# A binder for a tryptophan-bearing loop of Dopa 4,5-dioxygenase

A tryptophan, flanked by lysines and an aspartate, marked the site on Dopa 4,5-dioxygenase from Agaricomycetidae where a 70-residue minibinder was placed. All structures and binding effects described here were inferred by computation, not observed in experiments.

Target sequence: MISWLERSALCQSISLTPSLQSSPCHHASPTHPHKPGRQIPPGPQSPFYHHFPKPIDESNNGFDFHVYYRADDPPEFQYAKDLHEKIRREFPELRIYKVWDKPVGPHTLAMFEVNTFNPHQTGTLFSWLVVNRGPCSVLVHPNTGNAFKDHTELAAWIGTPLSLDIEFLKSH

Starting binder: SLEEDLKLLREMFGGEENFELIESFIREIYPLRGNQKAKNERKQRFREEYGDRISEDTIDDVIKFSSYMR

This is the structural model for those sequences.
């Protein structure tokens, strides 16, 4: 098995969990030295670097990440279990729930859930999962108090979107 | 139905040392559907009363399970 090797032409295996080094061998552009006499003063940083925009509820976790897998497919199920452990080790500050082995709630496949509590965590986990999710689709949705809207209009997917149990979402 | 949810609960948590406490919580919260305030109070009480006998991770998982019931 080669393949996964470190090359951009091949898919990366989750069993390889490098820090995400997106720069290829060295696409390091030389930084230009700062020139005296021309400066663009930095304005204040957007508050959205530190706070979720309303109507996202910051009183708990602002986002849920649901990682889906086919529990009836042993290689994919094992991938999800390994991914779950990697997330626990890499991001010990995030709340993570058990690896469910059957669909629950509105979820039409087995999944596990990870919660994020600020924009930095959300962006970090998002980019990490883009690279490391393997065959697992990921639903990313905010918590605004409207479950139907959160899982539909306000949702994002990493990978192939899945159907959800709409009737569950409308009654909850 | 409660019966379907309890079957799933046993499949997912039946190996827990304190499963009877977990099942009792689920039976207590089930009739509170439609009363979010009462549900939240019962979830908080579960965490407070059993936090020294049931791990925090398991408590989180059980509370999450309860939100998946109809």
């Amino acid at each position: 098995m080669i393949s996964w090797l470190e090359r951009s032409a091949l898919c990366q295996s989750i069993s390889l969990t490098p820090s995400l080094q997106s720069s290829p061998c060295h696409h390091a552009s030389p930084t230009h030295p700062h020139k005296p006499g021309r400066q663009i003063p930095p304005g204040p940083q957007s508050p959205f670097y530190h706070h979720f925009p309303k109507p996202i509820d910051e009183s708990n976790n602002g986002f849920d990440f649901h990682v889906y897998y086919r529990a009836d497919d042993p290689p994919e199920f094992q991938y999800a279990k390994d991914l779950h452990e990697k997330i626990r080790r890499e991001f010990p500050e995030l709340r993570i729930y058990k690896v469910w082995d059957k669909p629950v709630g509105p979820h039409t496949l087995a999944m596990f859930e990870v919660n994020t509590f600020n924009p930095h965590q959300t962006g970090t986990l998002f980019s990490w999962l883009v690279v490391n999710r393997g065959p697992c689709s990921v639903l990313v949705h905010p918590n605004t108090g409207n479950a139907f809207k959160d899982h539909t209009e306000l949702a994002a997917w990493i990978g192939t979107p899945l159907s959800l149990d709409i009737e569950f979402l409308k009654s909850h | 139905s409660l019966e379907e949810d309890l079957k799933l609960l046993r499949e997912m948590f039946g190996g827990e040392e304190n499963f009877e406490l977990i099942e009792s919580f689920i039976r207590e919260i089930y009739p509170l559907r439609g009363n979010q305030k009462a549900k939240n109070e019962r979830k908080q009480r579960f965490r407070e009363e059993y936090g020294d006998r049931i791990s925090e991770d398991t408590i989180d998982d059980v509370i999450k399970f309860s939100s998946y019931m109809r």

The tryptophan, target Trp100, met binder Met12 and Phe13 from helix 1 and Phe65 from helix 4. Along helix 4, Asp60 lay against target Tyr97, Asp61 hydrogen-bonded to the backbone of target Lys98, and Lys64 paired with target Glu113. Binder Tyr68 covered the target loop from Val104 to His107, followed by a tail of Met69 and Arg70.

Each mutant was made from, and compared with, the best binder so far, called the parent sequence. Residues numbered above 70 always belong to the target.

## Asp60Ser/Lys64Leu

Asp60Ser/Lys64Leu sent predicted binding sharply down from the parent sequence. Both new side chains still touched target Tyr97, but leucine could not reproduce the salt bridge to target Glu113, and binder Phe13 lost contact with Trp100. The missing charge pair was a plausible cause, although the two mutations were not separated.

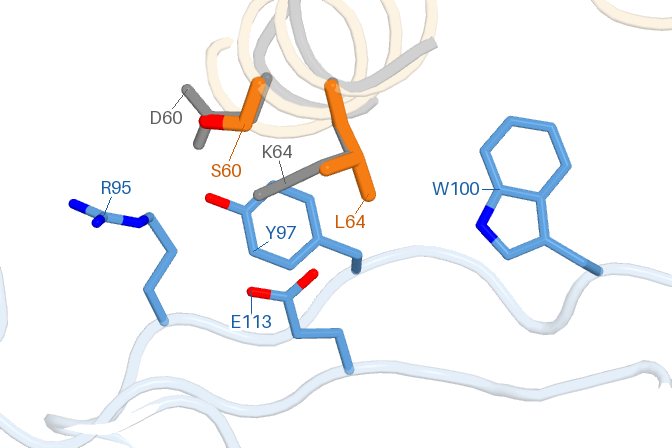
Lys64Leu and Asp60Ser near target Tyr97 and Glu113, with old side chains gray, new ones orange and target residues blue. In every panel, a dashed line is a polar contact in that particular model; only those that persist from model to model count as bonds in the text.

## Met12Gln/Gly15Glu

The Met12Gln/Gly15Glu mutations boosted predicted affinity. Methionine had simply rested on target Trp100. Glutamine kept that contact and added hydrogen bonds to Lys98 and Asp101, as suits an amide that can both donate and accept. Loop position 15 made no lasting target contact with either residue, while binder Asp57 gained a salt bridge to Arg88. Gln12 offered the most direct explanation, but both mutations were carried into the new parent sequence.

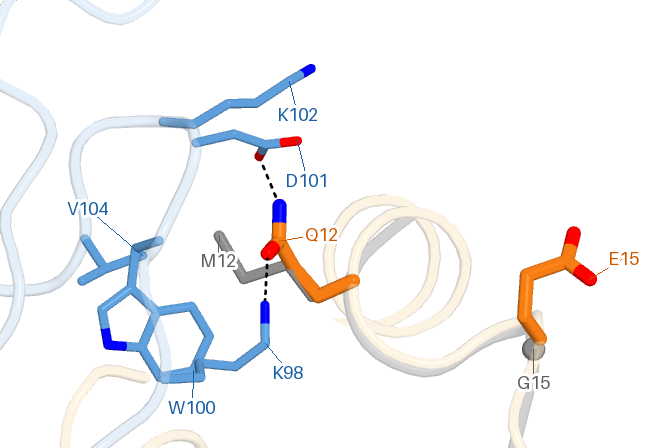
Met12Gln and Gly15Glu, with target Lys98, Trp100 and Asp101.

## Tyr68Leu/Arg70Trp

Tyr68Leu/Arg70Trp was likely a setback. Leucine retained target Trp100, Val104 and Gly105, forming a backbone hydrogen bond with the last, but gave up tyrosine's reach to Pro106, His107, Met111 and Glu113. In the parent sequence, Arg70 bonded to the Gly105 backbone and paired with Asp165. Tryptophan did neither, lying against Glu167 and Phe168.

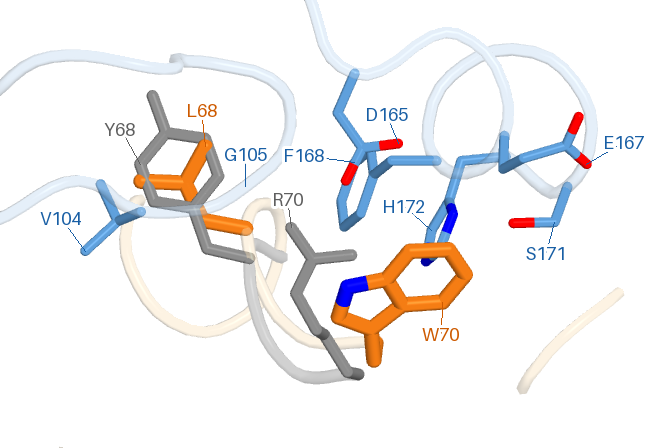
Tyr68Leu and Arg70Trp, with target Val104, Gly105, Asp165 and Phe168.

## Asp61Tyr/Lys64Ala

Against the parent sequence, Asp61Tyr/Lys64Ala was predicted to be far weaker. The mutant could not be placed reliably on the target, so its contacts were unknown. It removed both the aspartate that bonded to the target Lys98 backbone and the lysine that paired with Glu113, leaving helix 4 without either polar anchor.

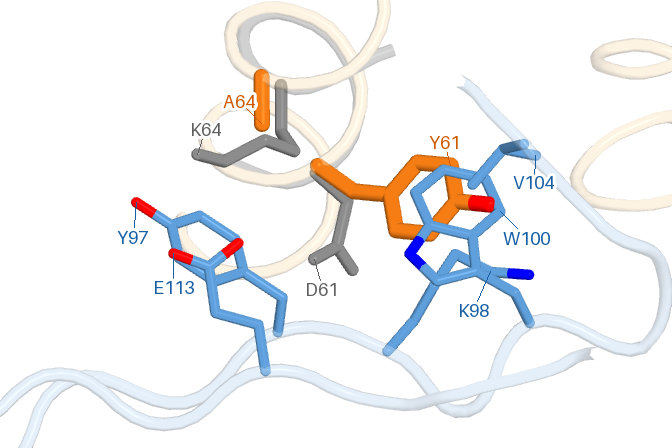
Asp61Tyr and Lys64Ala laid onto the parent's pose, near target Lys98 and Glu113.

## Asp61Ser/Phe65Leu

With Asp61Ser/Phe65Leu on the binder, computed binding went down. Serine preserved the hydrogen bond to the target Lys98 backbone, and leucine still touched Trp100. Binder Tyr68, however, lost Trp100, His107 and Met111 while picking up Phe168. The ring at position 65 may have helped seat its neighbor, though serine's share in the loss was unresolved.

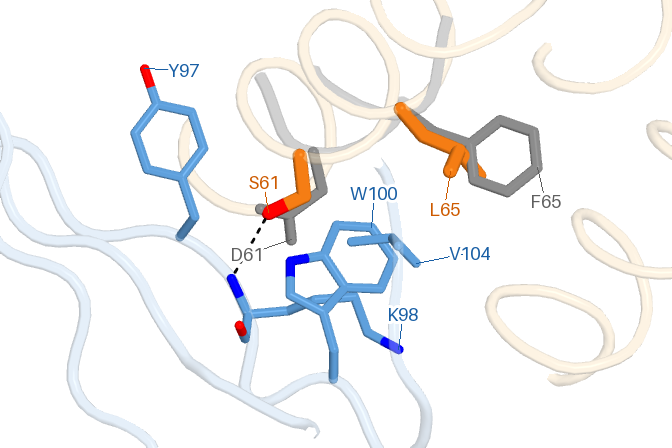
Asp61Ser and Phe65Leu beside target Lys98 and Trp100.

## Tyr68Val/Met69Asn

The Tyr68Val/Met69Asn mutations severely compromised predicted affinity, and no dependable binding geometry emerged. Valine is short, branched and a poor helix former, so it probably could not cover the target surface that tyrosine had spanned. Met69 had bonded to target His172 through its backbone, and the effect of asparagine there was unclear.

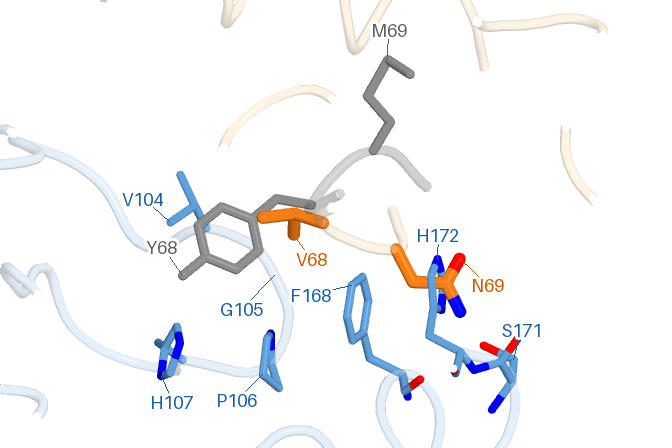
Tyr68Val and Met69Asn laid onto the parent's pose, near target Val104 to His107 and His172.

## Asp60Glu/Phe65Tyr

Asp60Glu/Phe65Tyr was likely a wash. Glutamate only grazed target Tyr97, and binder Asp57 lost its salt bridge to Arg88. Tyrosine lay against Trp100 as phenylalanine had, consistent with a position that accommodated either aromatic ring. Neither mutation was kept.

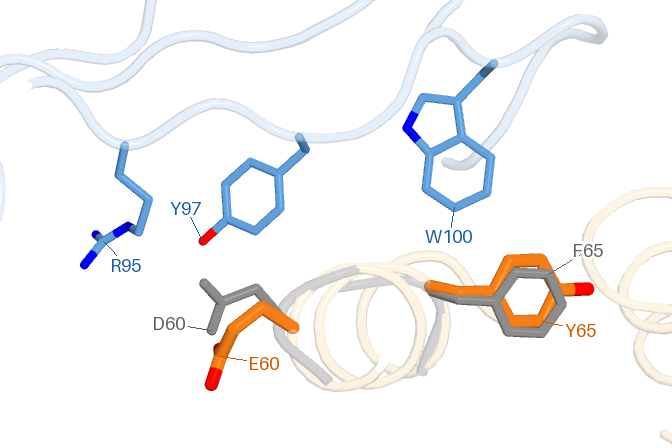
Asp60Glu and Phe65Tyr, with target Tyr97 and Trp100.

## Glu11Asp/Tyr68Trp

Glu11Asp/Tyr68Trp and the parent sequence were about equivalent in predicted binding. The shorter acid in helix 1 kept the salt bridge to target Lys102 but sat near the like charge of Asp101. Tryptophan covered most of tyrosine's footprint and reached Phe168, while losing Pro106 and the hydrogen bond to Glu113. A broad ring therefore seemed to matter more than the hydroxyl. The parent sequence was retained.

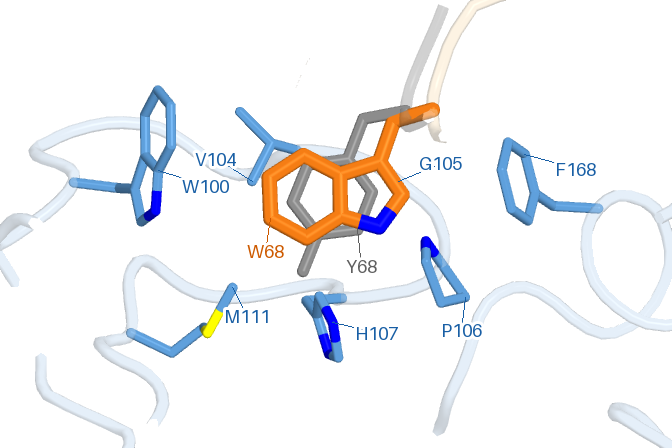
Tyr68Trp among target Trp100, Val104, His107, Met111 and Phe168.

## Asp60Ser/Asp61Trp

Asp60Ser/Asp61Trp brought modelled binding steeply down. Serine stayed on target Tyr97, and tryptophan touched Tyr97, Lys98 and Trp100 but made no hydrogen bond to the Lys98 backbone. Elsewhere, binder Glu11, Gln12 and Asp57 lost their links to Lys102, Asp101 and Arg88, and binder Arg47 approached the like-charged Arg95. Bulk at position 61 may have shifted the whole interface.

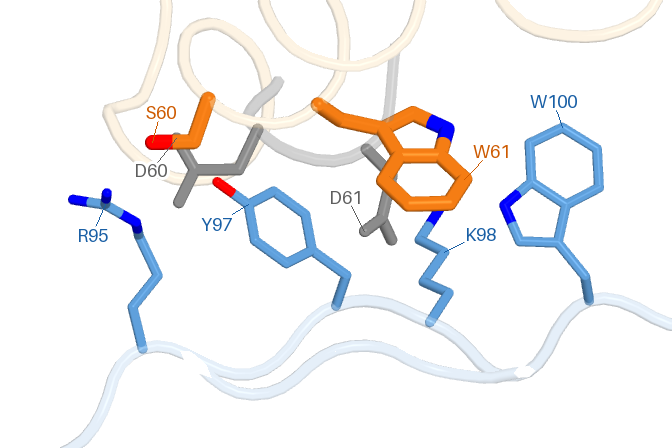
Asp61Trp and Asp60Ser near target Arg95, Tyr97, Lys98 and Trp100.

## Gln12Val/Arg70Met

The Gln12Val/Arg70Met mutations greatly compromised predicted affinity. Valine touched target Lys98 but lost Trp100 and the hydrogen bonds of glutamine. Methionine only brushed Phe168 and His172, with no bond to Gly105 or Asp165. Nonpolar side chains had thus displaced polar links in both helix 1 and the tail.

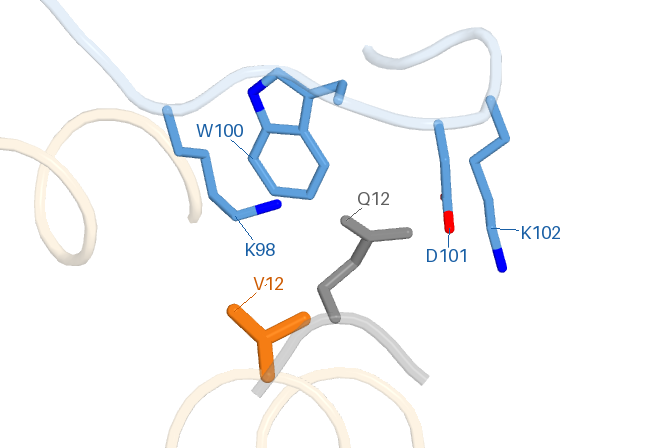
Gln12Val beside target Lys98, Trp100 and Asp101.

## Glu11Asp/Met69Leu

Glu11Asp/Met69Leu was likely an improvement. Asp11 again paired with target Lys102 while lying close to Asp101, and Leu69 kept the backbone hydrogen bond to His172. Binder Tyr68 lost its hydrogen bond to Glu113. These contacts did not explain the gain, and neither mutation was tested alone. Both entered the new parent sequence.

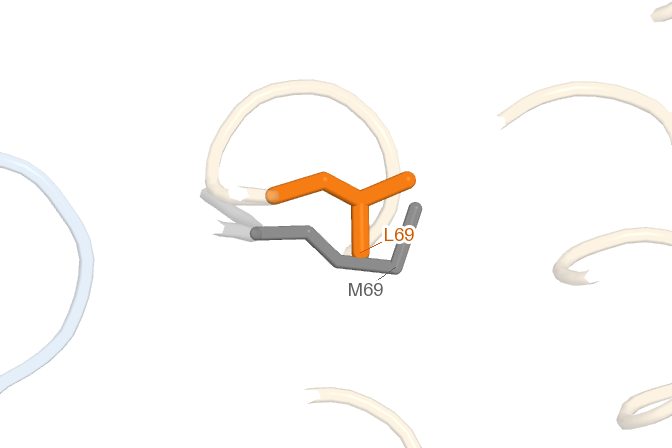
Met69Leu, with no target residue close enough to be drawn.

## Asp11Ala/Lys64Phe

Relative to the new parent sequence, Asp11Ala/Lys64Phe was computed to be much weaker. Alanine lost the salt bridge to target Lys102 and had no stable contact in its place. Phenylalanine spread across Tyr97, Trp100, Val104, Met111 and Glu113, but offered the glutamate no countercharge. The wider nonpolar contact apparently could not repay the lost charge pairs.

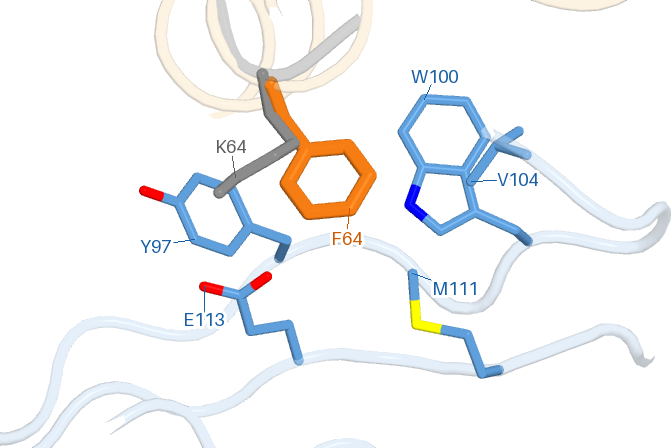
Lys64Phe among target Tyr97, Trp100, Val104, Met111 and Glu113.

## Phe65Leu/Arg70Glu

Phe65Leu/Arg70Glu on the binder took predicted binding down. Leucine again touched target Trp100, and binder Tyr68 recovered its bond to Glu113. Glu70 made a backbone hydrogen bond to His172 but abandoned Gly105, Asp165 and Phe168. An acid is a poor partner for Asp165, although the loss of the ring at position 65 may also have counted.

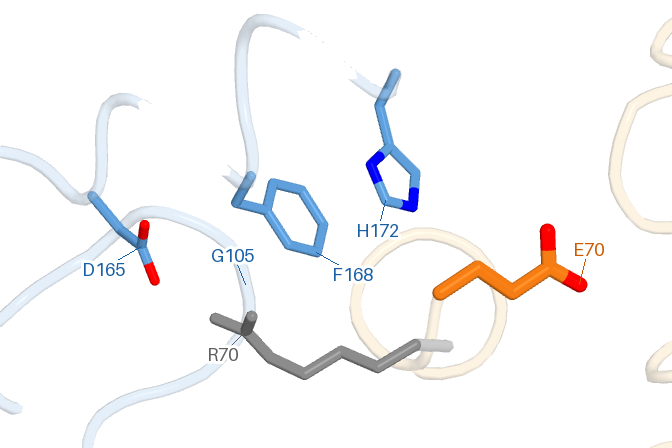
Arg70Glu near target Gly105, Asp165, Phe168 and His172.

## Phe65Met/Leu69Arg

The Phe65Met/Leu69Arg mutations heavily compromised modelled affinity. Methionine remained against target Trp100, but binder Phe13 lost that contact. Arg69 held no lasting contact, forfeiting the backbone bond to His172, and binder Arg70 released Gly105. Both the cluster around the tryptophan and the tail appeared to loosen.

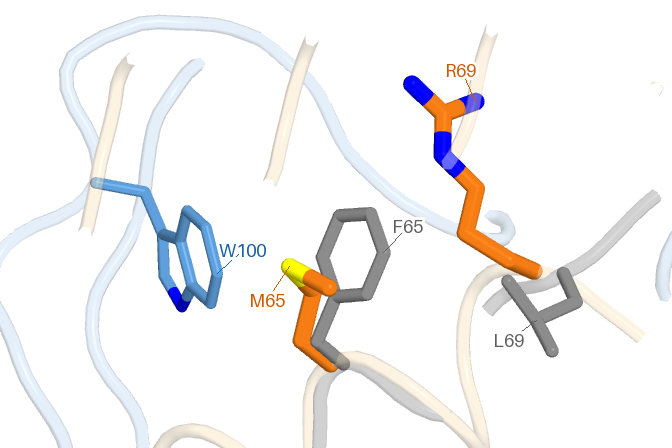
Leu69Arg and Phe65Met, with target Trp100.

## Leu8Trp/Arg70Met

Leu8Trp/Arg70Met was likely a setback. In helix 1, tryptophan settled against target Lys102 and Val104, which leucine had only skimmed, but binder Asp11 lost its salt bridge to that lysine. Met70 kept Phe168 without the polar links to Gly105 and Asp165, and binder Tyr68 lost Pro106 and His107. Again, extra packing did not seem to offset lost polar contacts.

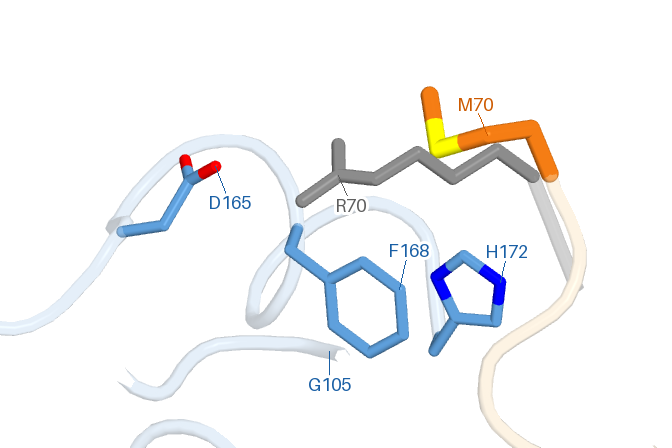
Arg70Met near target Gly105, Asp165 and Phe168.

## Gln12Phe/Lys64Met

Beside the parent sequence, Gln12Phe/Lys64Met was predicted to be weaker. Phenylalanine lay on target Trp100, Lys102 and Val104 but could not hydrogen-bond to Lys98 or Asp101. Methionine contacted Tyr97, Trp100, Met111 and Glu113, roughly matching lysine's length without its charge. Binder Tyr68 gained a hydrogen bond to His107 and contact with Phe168, evidently too little to compensate.

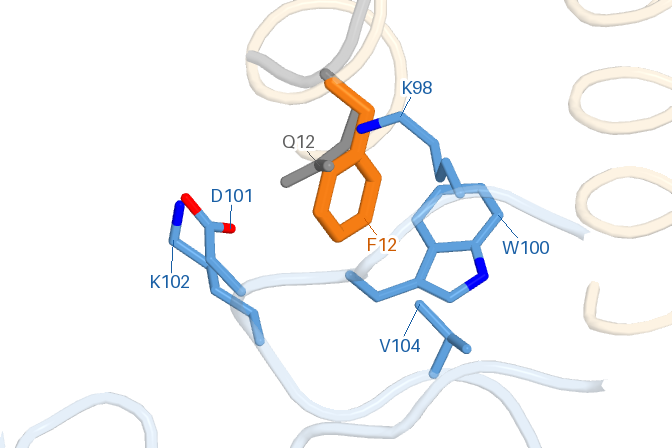
Gln12Phe among target Lys98, Trp100, Asp101, Lys102 and Val104.

## Lys64Ile/Tyr68Gln

With Lys64Ile/Tyr68Gln, expected binding fell far below that of the parent sequence, and the binder's position on the target became uncertain. The mutations removed the charge facing target Glu113 and, one helical turn away, the ring covering Val104 to His107. Together these losses probably left helix 4 poorly anchored.

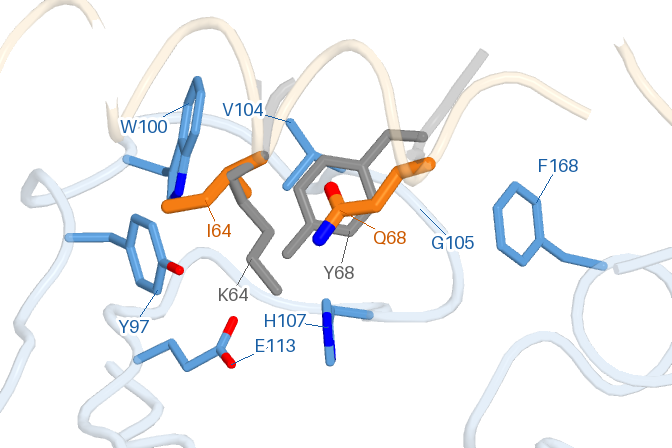
Tyr68Gln and Lys64Ile laid onto the parent's pose, near target Trp100, His107 and Glu113.

## Tyr68Leu/Arg70Gly

The Tyr68Leu/Arg70Gly mutations strongly compromised predicted affinity. Leucine touched target Val104 and Gly105, again with a backbone hydrogen bond, but missed Trp100, Pro106 and His107. Glycine made only glancing contact with Phe168 and His172, and had no side chain to offer Asp165. The end of the binder seemed left with little to grip.

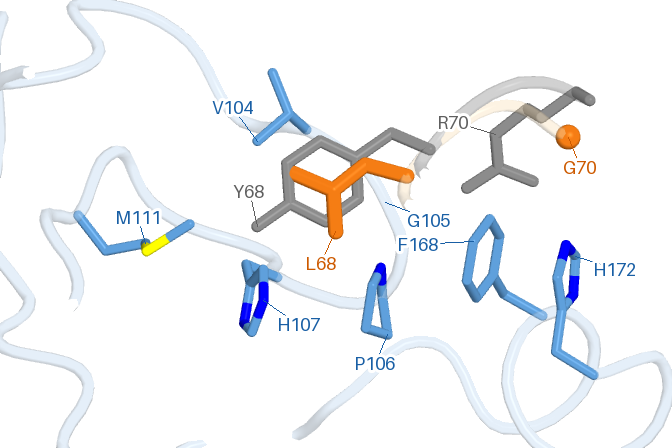
Tyr68Leu and Arg70Gly near target Val104 to His107, Phe168 and His172.

## What the predictions favored

The best design carried Glu11Asp/Met12Gln/Gly15Glu/Met69Leu. It was predicted to bind far better than the starting binder, with a confidently modelled interface.

Final binder: SLEEDLKLLRDQFGEEENFELIESFIREIYPLRGNQKAKNERKQRFREEYGDRISEDTIDDVIKFSSYLR

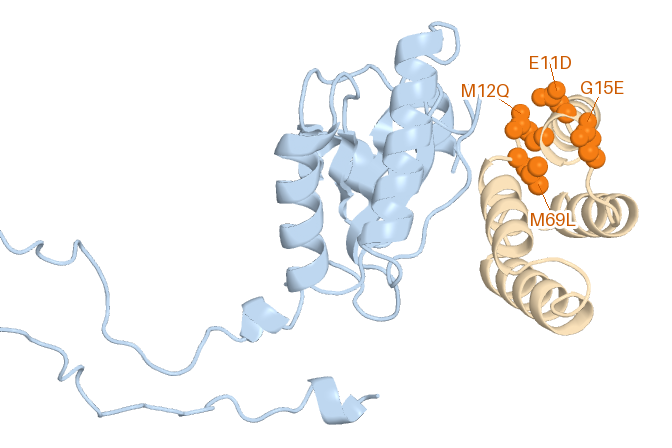
The final complex, with the target pale blue, the binder pale orange and side chains that differ from the start as orange spheres.

Because mutations came in pairs, the preferences at single positions remained inferences. Around target Trp100, the predictions favored aromatic packing edged by polar bonds. Binder Phe13 was never varied, position 65 accepted phenylalanine or tyrosine, and position 68 suited tyrosine or tryptophan, broad enough to cover the adjoining target loop. Glutamine at position 12 both touched the tryptophan and bonded to Lys98 and Asp101.

The predictions also favored complementary charges: an acid at binder position 11 for target Lys102, lysine at 64 for Glu113, and arginine at 70 for Asp165 and the Gly105 backbone. Aspartate at 61 suited the Lys98 backbone, and leucine or methionine at 69 preserved the tail's backbone bond to His172.

The changes to avoid, on these predictions, were bulky rings at binder position 61, nonaromatic residues at 65 or 68, and nonpolar replacements at 12, 64 or 70, even those that touched more of the target.